# Side-chain changes in a nanobody modelled against methionine aminopeptidase

The target was methionine aminopeptidase from Bacteria candidate phyla.

Target sequence: MPISIKTKQEIAILREGGKRLAEILRAVAAEVKAGVSTHALNDLAEKLITERGDTPSFLGYSPSGAKRPFPAALCVSVNDEVVHGIPNETEKFLKEGDIVTLDAGLIHQGLFTDSAITVGVGKINEKAQKLIDVTKKSLSVGIKAVRAGATTGDIGYAIEKFVKPFGYGIVRELAGHGVGYAVHEEPFVPNFGKRGEGVVLKAGMVLAIEPMLNEGGAVVKLASDGYTYRTRDGSRSAHFEHTVVVTENGSDILTAS

Starting nanobody, numbered sequentially rather than by an antibody scheme: QVQLQESGGGLVQAGGSLTLSCAVSGLTHSILAVGWFRQAPGKEREFVAAINWLAGTTYYTDSVKGRFTISRDNAKNTVFLQMNSLKPEDTAVYYCAAKPWNEYGDIDDPDAYAYWGQGTQVTVSS

Predicted starting complex, target first:
């Protein structure tokens, strides 16, 4: 499949959808506290998406290799859960000191955006706060590498170079991706790489950039629920994601309010 | 849209060595990993080794650690499996497979691999 270039009209739709998604994630994050069930966070996300006429893009989505459709609107990934934690199949309650990643996508007027944030539950320790801060900054660093004529390798290189002195494991088995017409499109955007390698970016490409950093080693393992990826060594993981559009001299973040 | 072609199989005596090659073509930037799996008569296909396409990280099943080495020639999009100290238990059809970025499953799970070669026979005589 050729990598798609979105039109000005499509980008305007994506920008409105991305703004809505950013607002929804902020509202869900405001409800994060000790004792809150992950099921309740999912219900809120689904309600906020649908009450404005949008559709949760993850609910019912069946990525290749999955044994069943994803059963929720929101991924809720706690502590050593890297991504795709299922919020609504078992009773799970957030505890003081946890870190939690909230990851959602929505469809607005037929077009998809994707975004994620990691927040602390109540008071968290300094190591957890640093992991969150560095992961968030690594996303900003990756986004700053985006422009027409750069490559996906330039994005990954910038992230990897920034992260290296902190010693965190950069997840290598999962990547950012194209988005807009579907939840996942080419190109894939690894969070590591070499300058000049990979796919050349063109203005109008829409990308989800999503560093995933572990306190320990980079290796992950799929849980028995068929969706949750965990750190193999049990260390905490943080994840931040924006949907951006490539411009001639940079990028615009679509999932901003 | 990814194609894989194995070569290098054959008959070898126990204690000997063999190198398998896997030529990878098509949309190679969509590949997360290339793996080797093997299937002996009457047994299920089992994981042998894998390499992350871009990162170069390698993975091995316990029974081959220290004896087998997986590597990639970036210039030719070819993955190699160097098999040393071969045992009769290594006798199997060896398959090369590719796991795309968007395919769910662990790197050692054959169901996580979307593209497969035709296989090459390795026979280790006692």
């Amino acid at each position: 499949m050729p990598i798609s270039i979105k039109t000005k009209q499509e980008i305007a739709i994506l920008r409105e959808g991305g703004k809505r998604l950013a607002e929804i994630l902020r509202a869900v994050a405001a409800e994060v506290k000790a004792g809150v069930s992950t099921h309740a966070l999912n219900d809120l996300a689904e309600k906020l998406i649908t009450e404005r006429g949008d559709t949760p893009s993850f609910l019912g989505y069946s990525p290749s290799g999955a044994k069943r459709p994803f059963p929720a609107a929101l991924c809720v990934s706690v502590n050593d859960e890297v991504v795709h934690g299922i919020p609504n199949e078992t009773e799970k309650f957030l505890k003081e000191g946890d870190i939690v990643t909230l990851d959602a996508g929505l469809i607005h007027q037929g077009l998809f955006t994707d975004s994620a944030i990691t927040v602390g539950v109540g008071k968290i320790n300094e190591k957890a706060q640093k992991l969150i801060d560095v992961t968030k900054k690594s996303l900003s660093v990756g986004i700053k590498a985006v422009r027409a004529g750069a490559t996906t390798g330039d994005i990954g290189y910038a992230i990897e170079k920034f992260v290296k002195p902190f010693g965190y494991g950069i997840v290598r088995e999962l990547a950012g991706h194209g988005v807009g017409y579907a939840v996942h499109e080419e190109p894939f955007v690894p969070n590591f790489g070499k300058r000049g390698e990979g796919v050349v970016l063109k203005a109008g490409m829409v990308l989800a950039i999503e560093p995933m950093l572990n306190e320990g080693g980079a290796v992950v393992k799929l849980a028995s629920d068929g969706y949750t990826y965990r750190t193999r060594d049990g260390s905490r993981s943080a994840h931040f994601e924006h949907t951006v559009v490539v411009t001639e001299n940079g990028s615009d973040i679509l999932t901003a309010s | 849209q990814v194609q894989l072609q194995e070569s290098g199989g054959g008959l070898v005596q126990a204690g000997g060595s063999l190198t398998l090659s896997c030529a990878v073509s098509g949309l190679t930037h969509s590949i997360l990993a290339v793996g080797w799996f093997r299937q002996a008569p009457g047994k299920e296909r089992e994981f042998v080794a894998a390499i992350n396409w871009l990162a170069g990280t390698t993975y091995y099943t316990d029974s081959v650690k220290g004896r087998f080495t997986i590597s990639r020639d970036n210039a030719k999009n070819t993955v190699f499996l160097q098999m040393n100290s071969l045992k009769p238990e290594d006798t199997a059809v060896y398959y090369c497979a590719a796991k795309p970025w968007n395919e769910y499953g662990d790197i050692d799970d054959p169901d996580a691999y979307a593209y497969w070669g035709q296989g090459t026979q390795v026979t280790v005589s006692s």

All structures and binding effects described here were computed, and none was measured.

Design 1. The starting nanobody, as the first parent sequence, received N52Y/G105P/D108T. N52 in CDR2 had hydrogen-bonded to the backbone of target R172. In CDR3, the backbone of G105 had bonded to target Y229, while D108 had no steady partner. The predicted effect was strongly negative. The variant could not be placed reliably on the target, so no single change could be blamed.

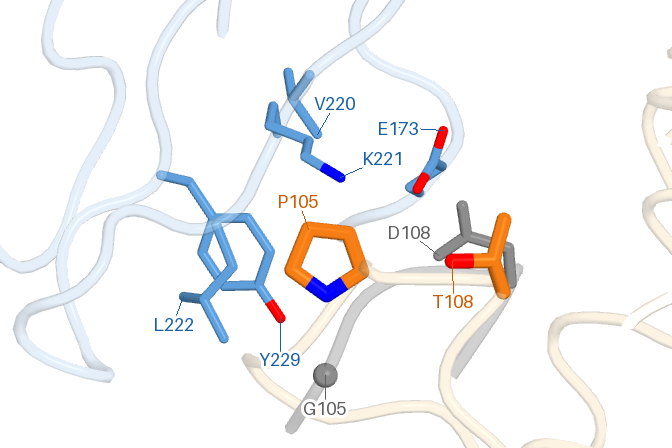
G105P/D108T overlaid on the parent's pose, with old side chains in gray, new ones in orange, and target E173, K221 and Y229 in blue. These views use one predicted model apiece and draw its polar contacts as dashes; a bond that most other predictions lack is treated as absent in the text.

Design 2. Y59G removed a CDR2 tyrosine that had hydrogen-bonded to target E173. The modelled interface was essentially unchanged in quality, and the parent sequence was kept. Glycine made no lasting contact, which suggested that the hydrogen bond had contributed little.

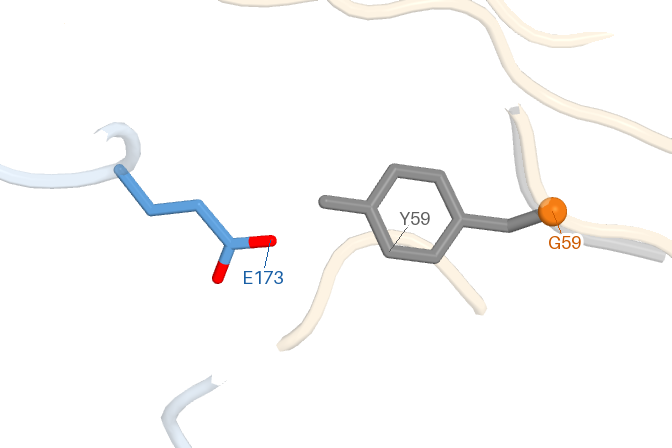
Y59G beside target E173.

Design 3. L32Y replaced a CDR1 leucine that had rested against target E173. The change was expected to hurt and was dropped. Tyrosine reached both R172 and E173 of the target, and CDR3 gained contacts with target A175 and A66. However, binder D106 now lay close to target E173, and repulsion between the two carboxylates may have outweighed the added contacts.

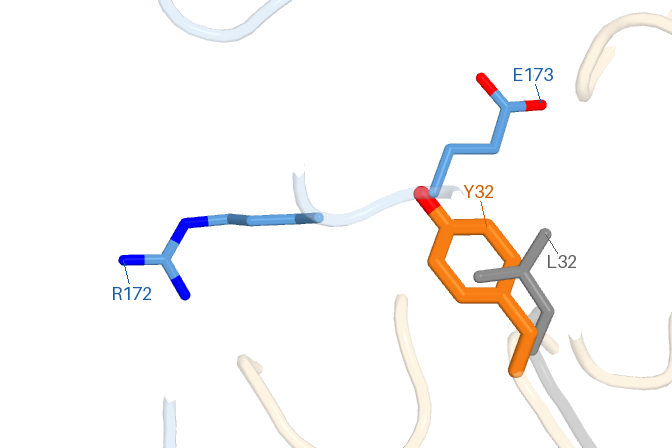
L32Y with target R172 and E173.

Design 4. L32I/G105E/D106Y altered the leucine beside target E173, the glycine bonded to target Y229, and a CDR3 aspartate. That aspartate had formed a salt bridge with target K221 and a hydrogen bond to the backbone of L222. The modelled interface deteriorated sharply, leaving no dependable pose from which to read a cause.

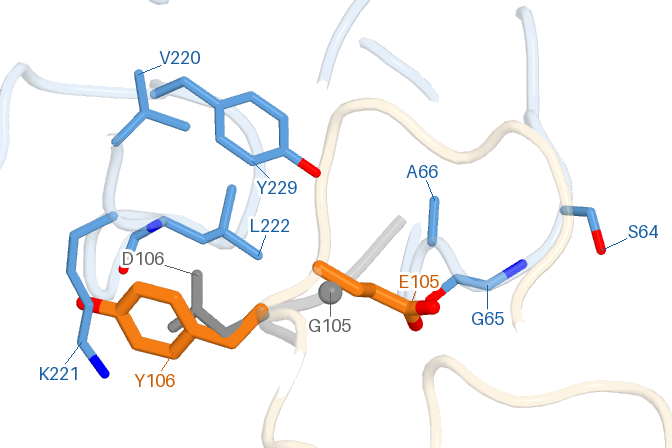
G105E/D106Y superimposed on the parent's pose, near target G65, K221, L222 and Y229.

Design 5. N102G removed a CDR3 side chain that had lain against target F188. The predicted effect was positive, and this design became the parent sequence. Glycine only grazed target S64 and F188, while binder A55 gained contact with target R172. The contacts did not clearly explain the gain, although a polar amide may have been a poor neighbor for the phenyl ring.

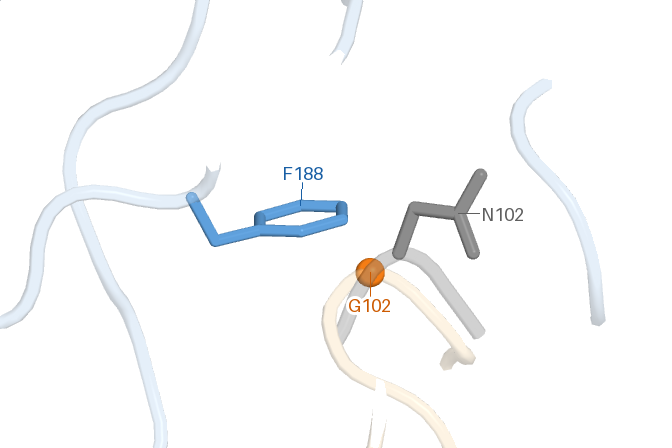
N102G next to target F188.

Design 6. S30F/L32V/D106Y combined changes in CDR1 and CDR3. In the parent sequence, S30 had brushed target E186, L32 had touched target E173, and D106 had met target K221 and bonded to the backbone of L222. The combination was expected to hurt greatly, and no credible complex emerged. It shared D106Y with design 4, which cast suspicion on that tyrosine without isolating it.

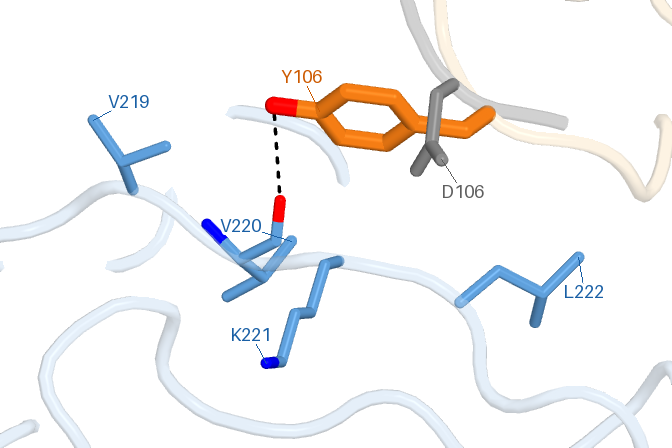
D106Y with target V219, V220, K221 and L222.

Design 7. G102I/E103I/D106L put aliphatic side chains into CDR3. G102 had made only glancing contact with target S64 and F188, E103 had hydrogen-bonded to target S64, and D106 had engaged target K221 and L222. The modelled interface improved, and all three changes passed into the parent sequence. I102 reached target H184, I103 stayed against target S64, and L106 settled among target V220, K221, L222 and Y229. Elsewhere, binder H29, L32 and N52 gained contacts, while binder W101 left target L174, A175 and P190. Covering the target's strands with a nonpolar side chain probably helped, as shedding negative charge near target E173 may have, but the contributions could not be separated.

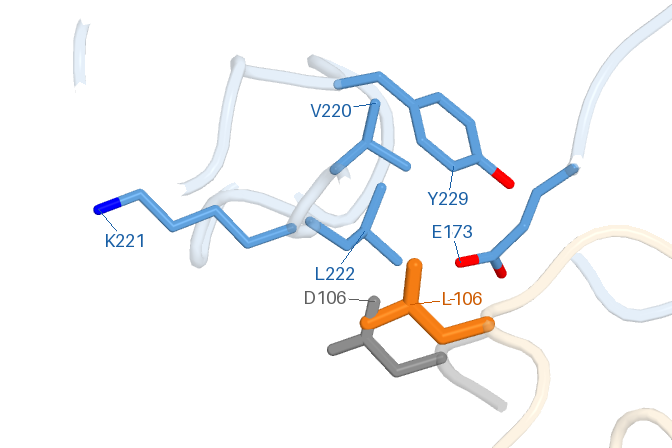
D106L among target E173, V220, K221, L222 and Y229.

Design 8. L32F/L54Y/A55T enlarged residues in CDR1 and CDR2. L32 had contacted target E173 and F188, L54 had covered target F188, P190 and F192, and A55 had sat against target R172 and F192. The predicted effect was severely negative. No trustworthy pose was found, possibly because this largely nonpolar patch had no room for the added bulk.

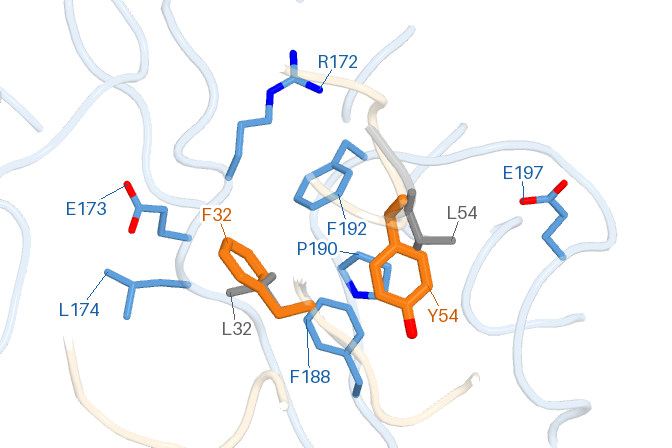
L32F/L54Y laid over the parent's pose, with target E173, F188, P190 and F192.

Design 9. L32Y/Y104S/I107K changed two CDR3 residues along with the leucine beside target E173 and F188. Y104 had nestled among target P63, G65, A66, H84, Y227 and Y229, with hydrogen bonds to H84 and the backbones of S64 and Y227. Binder I107 had touched target E173 and bonded to it through its own backbone. The modelled interface deteriorated greatly, and the nanobody's position became uncertain. L32Y had already been unfavorable alone, and the short serine may have added to the cost by vacating the tyrosine's site.

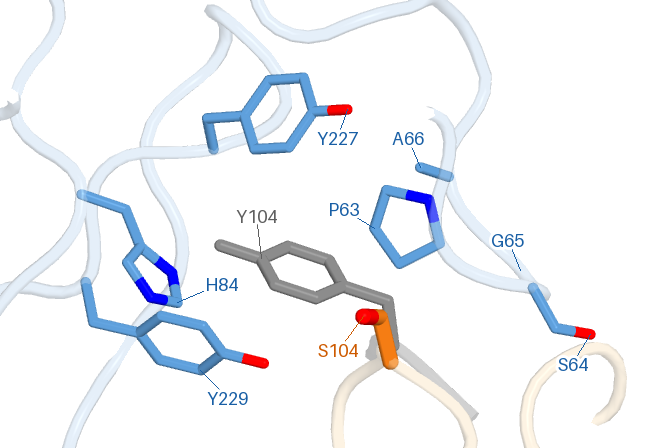
Y104S placed on the parent's pose, amid target P63, S64, H84, Y227 and Y229.

Design 10. L32N/I102G/Y104F replaced the leucine at target E173 and F188, the isoleucine at target H184, and the tyrosine bonded to target H84 and Y227. Together these changes were expected to hurt substantially. N32 and G102 scarcely reached the target. F104 kept the backbone bond to target S64 and much of the ring's packing, but lacked the bonds to H84 and Y227. Binder N52 also lost its hydrogen bond to target R172. Loosening at several points at once was a plausible cause.

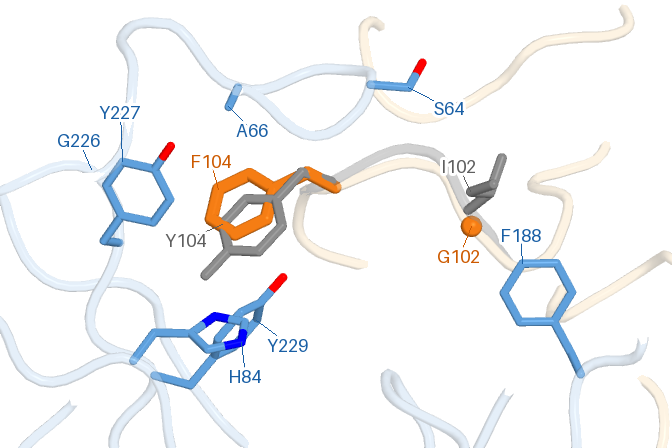
I102G/Y104F with target S64, H84, F188, Y227 and Y229.

Design 11. H29I/L32W/W101R/L106H spanned CDR1 and CDR3. H29 had touched target G198 and V199, L32 had met target E173 and F188, and L106 had covered the target's strands around L222. W101 had lain against target H177, H184, E185, E186 and F188, with a hydrogen bond to E186. A large negative effect was predicted, with no reliable pose. Trading tryptophan and leucine for more polar residues may have removed important nonpolar contact, although neither change was tested alone.

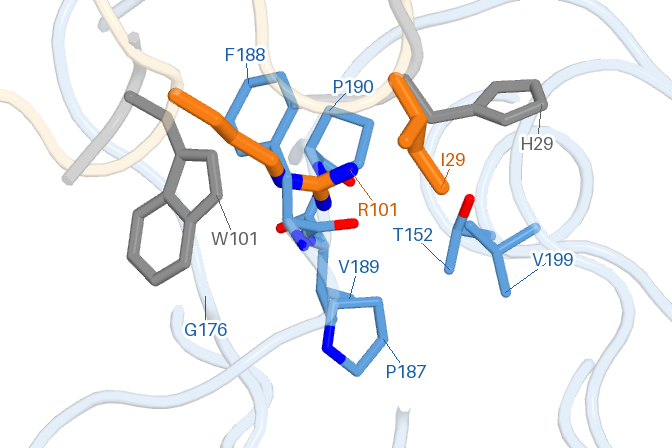
H29I/W101R overlaid on the parent's pose, near target F188, P190 and V199.

Design 12. G105L added a side chain to the CDR3 glycine whose backbone had bonded to target Y229. With this change alone, the modelled interface deteriorated severely. No convincing complex remained to show why. A branched, nonpolar side chain may have fitted poorly at this point in the loop, next to binder Y104.

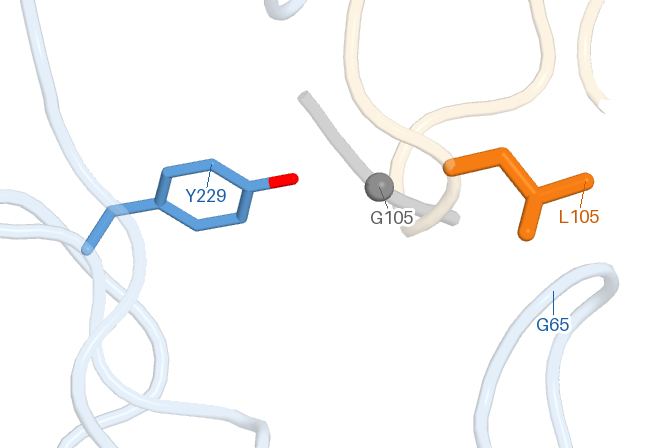
G105L with target G65 and Y229.

Design 13. S30F/L32R/G105L/I107L exchanged the leucine at target E173 and F188 and three hydrogen-bonding residues. S30 had bonded to target E186, and the backbones of G105 and I107 to target Y229 and E173, respectively. The set was expected to hurt badly and gave no well-defined pose. G105L, given its effect alone on the same parent sequence, could have accounted for the result.

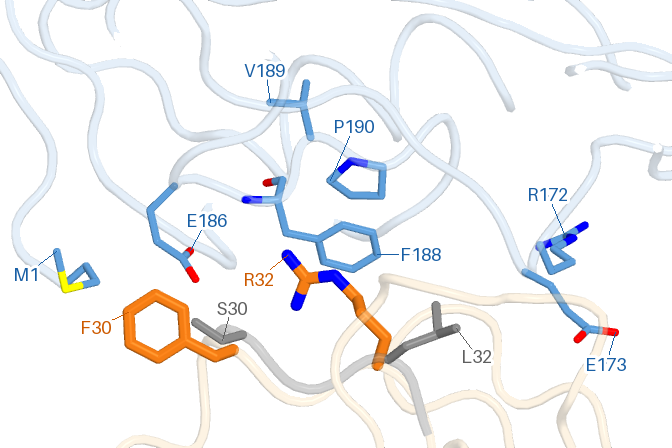
S30F/L32R superimposed on the parent's pose, with target R172, E173, E186 and F188.

Design 14. L32N/N52F/T57D/Y104Q involved all three CDRs. L32 had contacted target E173 and F188, N52 had touched target F192 and bonded to the backbone of R172, and T57 had just reached that arginine. Y104 had filled the site between target P63, H84 and Y229. The predicted effect was positive, making this the new parent sequence. N32 took over the bond to the backbone of target R172, F52 lay against target R172 and E173, and D57 formed a salt bridge with R172. Q104 retained only the contact with target P63 and the backbone bond to S64. Binder W101 shifted from target H177, H184 and E185 back to E173, L174 and A175. Surrounding the arginine with an amide, an aromatic ring and a carboxylate was a likely source of the gain, though no change was isolated. L32N had also appeared in design 10, so its value may have depended on its neighbors.

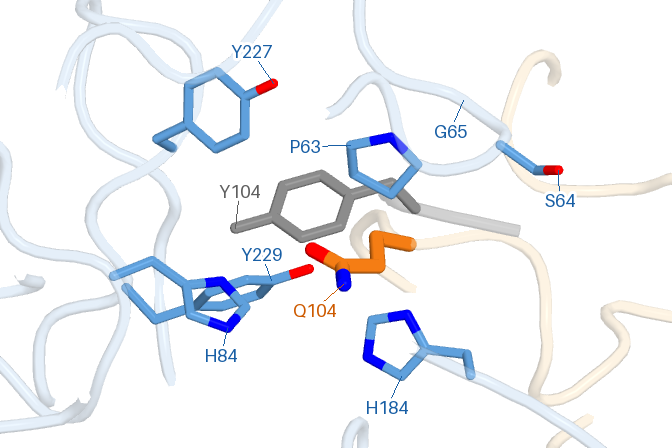
Y104Q with target P63, S64, H84, Y227 and Y229.

Design 15. N32H/F52Y/I102Y/L106W introduced larger, ring-bearing side chains. N32 had bonded to the backbone of target R172, and F52 had rested on target R172 and E173. I102 had met target H184 and F188, while L106 had covered target K221, L222 and Y229. The modelled interface deteriorated drastically, and the variant could not be positioned with confidence. Crowding at sites that were already filled was one possible explanation.

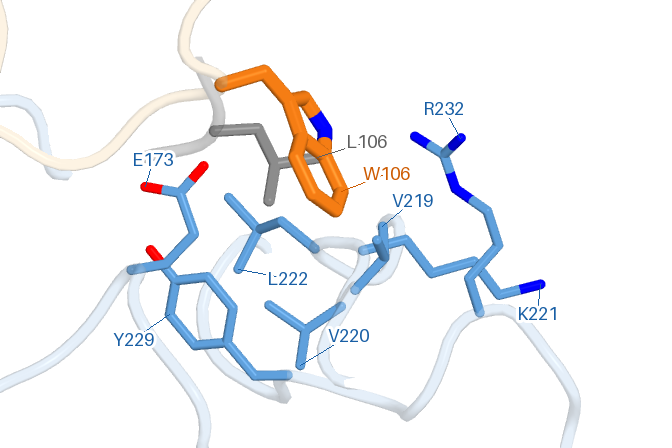
L106W near target V220, K221, L222 and Y229.

Design 16. G105R replaced the glycine whose backbone still bonded to target Y229. The predicted effect was about neutral, and the parent sequence was retained. Arginine hydrogen-bonded to the backbone of target G65 and lay along target K67, where like-charge repulsion may have offset the new contacts. Binder Q104 left target P63, reached L174 and took over the backbone bond to Y229. Glycine was therefore not indispensable here. The contrast with G105L could have reflected either the flexibility of arginine or the change at neighboring position 104.

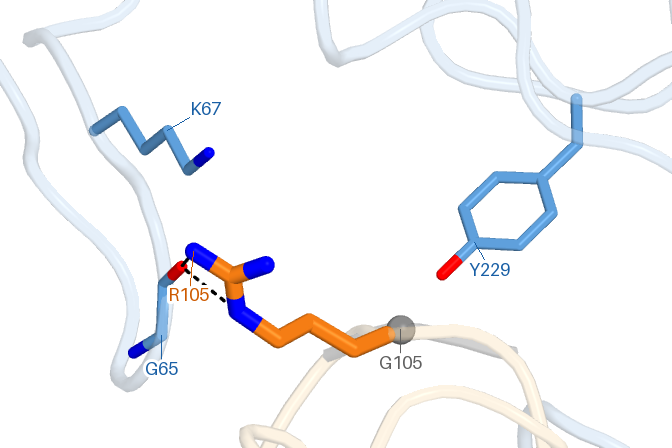
G105R with target G65, K67 and Y229.

The best sequence overall was design 14, which differed from the start by L32N/N52F/T57D/N102I/E103I/Y104Q/D106L. Its modelled interface was greatly improved over that of the starting nanobody and was predicted with confidence.

Final nanobody sequence: QVQLQESGGGLVQAGGSLTLSCAVSGLTHSINAVGWFRQAPGKEREFVAAIFWLAGDTYYTDSVKGRFTISRDNAKNTVFLQMNSLKPEDTAVYYCAAKPWIIQGLIDDPDAYAYWGQGTQVTVSS

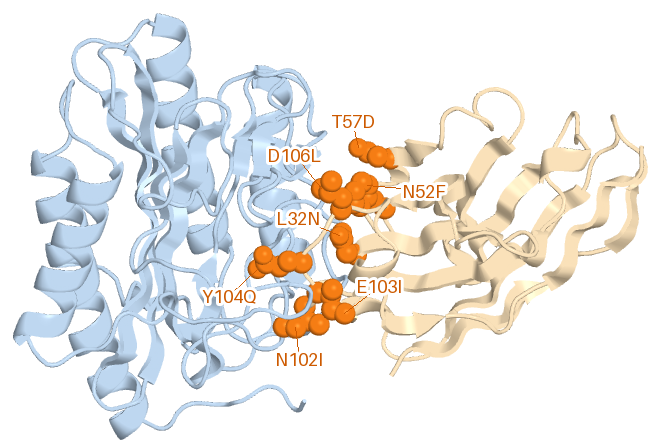
The whole final complex, with the target in pale blue, the nanobody in pale orange, and side chains that differ from the start as orange spheres.

The predictions favored a largely nonpolar CDR3. Tryptophan at binder position 101 spanned target E173, L174, A175, F188 and P190. Medium-sized aliphatic residues were favored as a group at 102, against target H184 and F188, at 103, against target S64, and at 106, against target K221, L222 and Y229. Binder positions 104 and 105 supplied backbone hydrogen bonds to target S64 and Y229. Glutamine and glycine sufficed there, and an aromatic ring at 104 was not required.

In CDR1 and CDR2, the predictions favored enclosing target R172 with a small hydrogen-bonding residue at 32, phenylalanine at 52 and an acid at 57. Binder L54 and A55 provided compact nonpolar cover for target F192, and H29 rested on target V199, whereas the side chain at 59 appeared dispensable in the starting nanobody.

The clearest changes to avoid were tyrosine at 32 and leucine at 105, each predicted to hurt on its own. Ring-bearing residues at 106, tyrosine at 52, extra bulk at 54 and 55, and arginine at 101 appeared only in unfavorable combinations, so the case against each was less certain. The models also suggested caution with like charges near target E173 or K67, since added contacts brought no predicted gain when such a pairing came with them.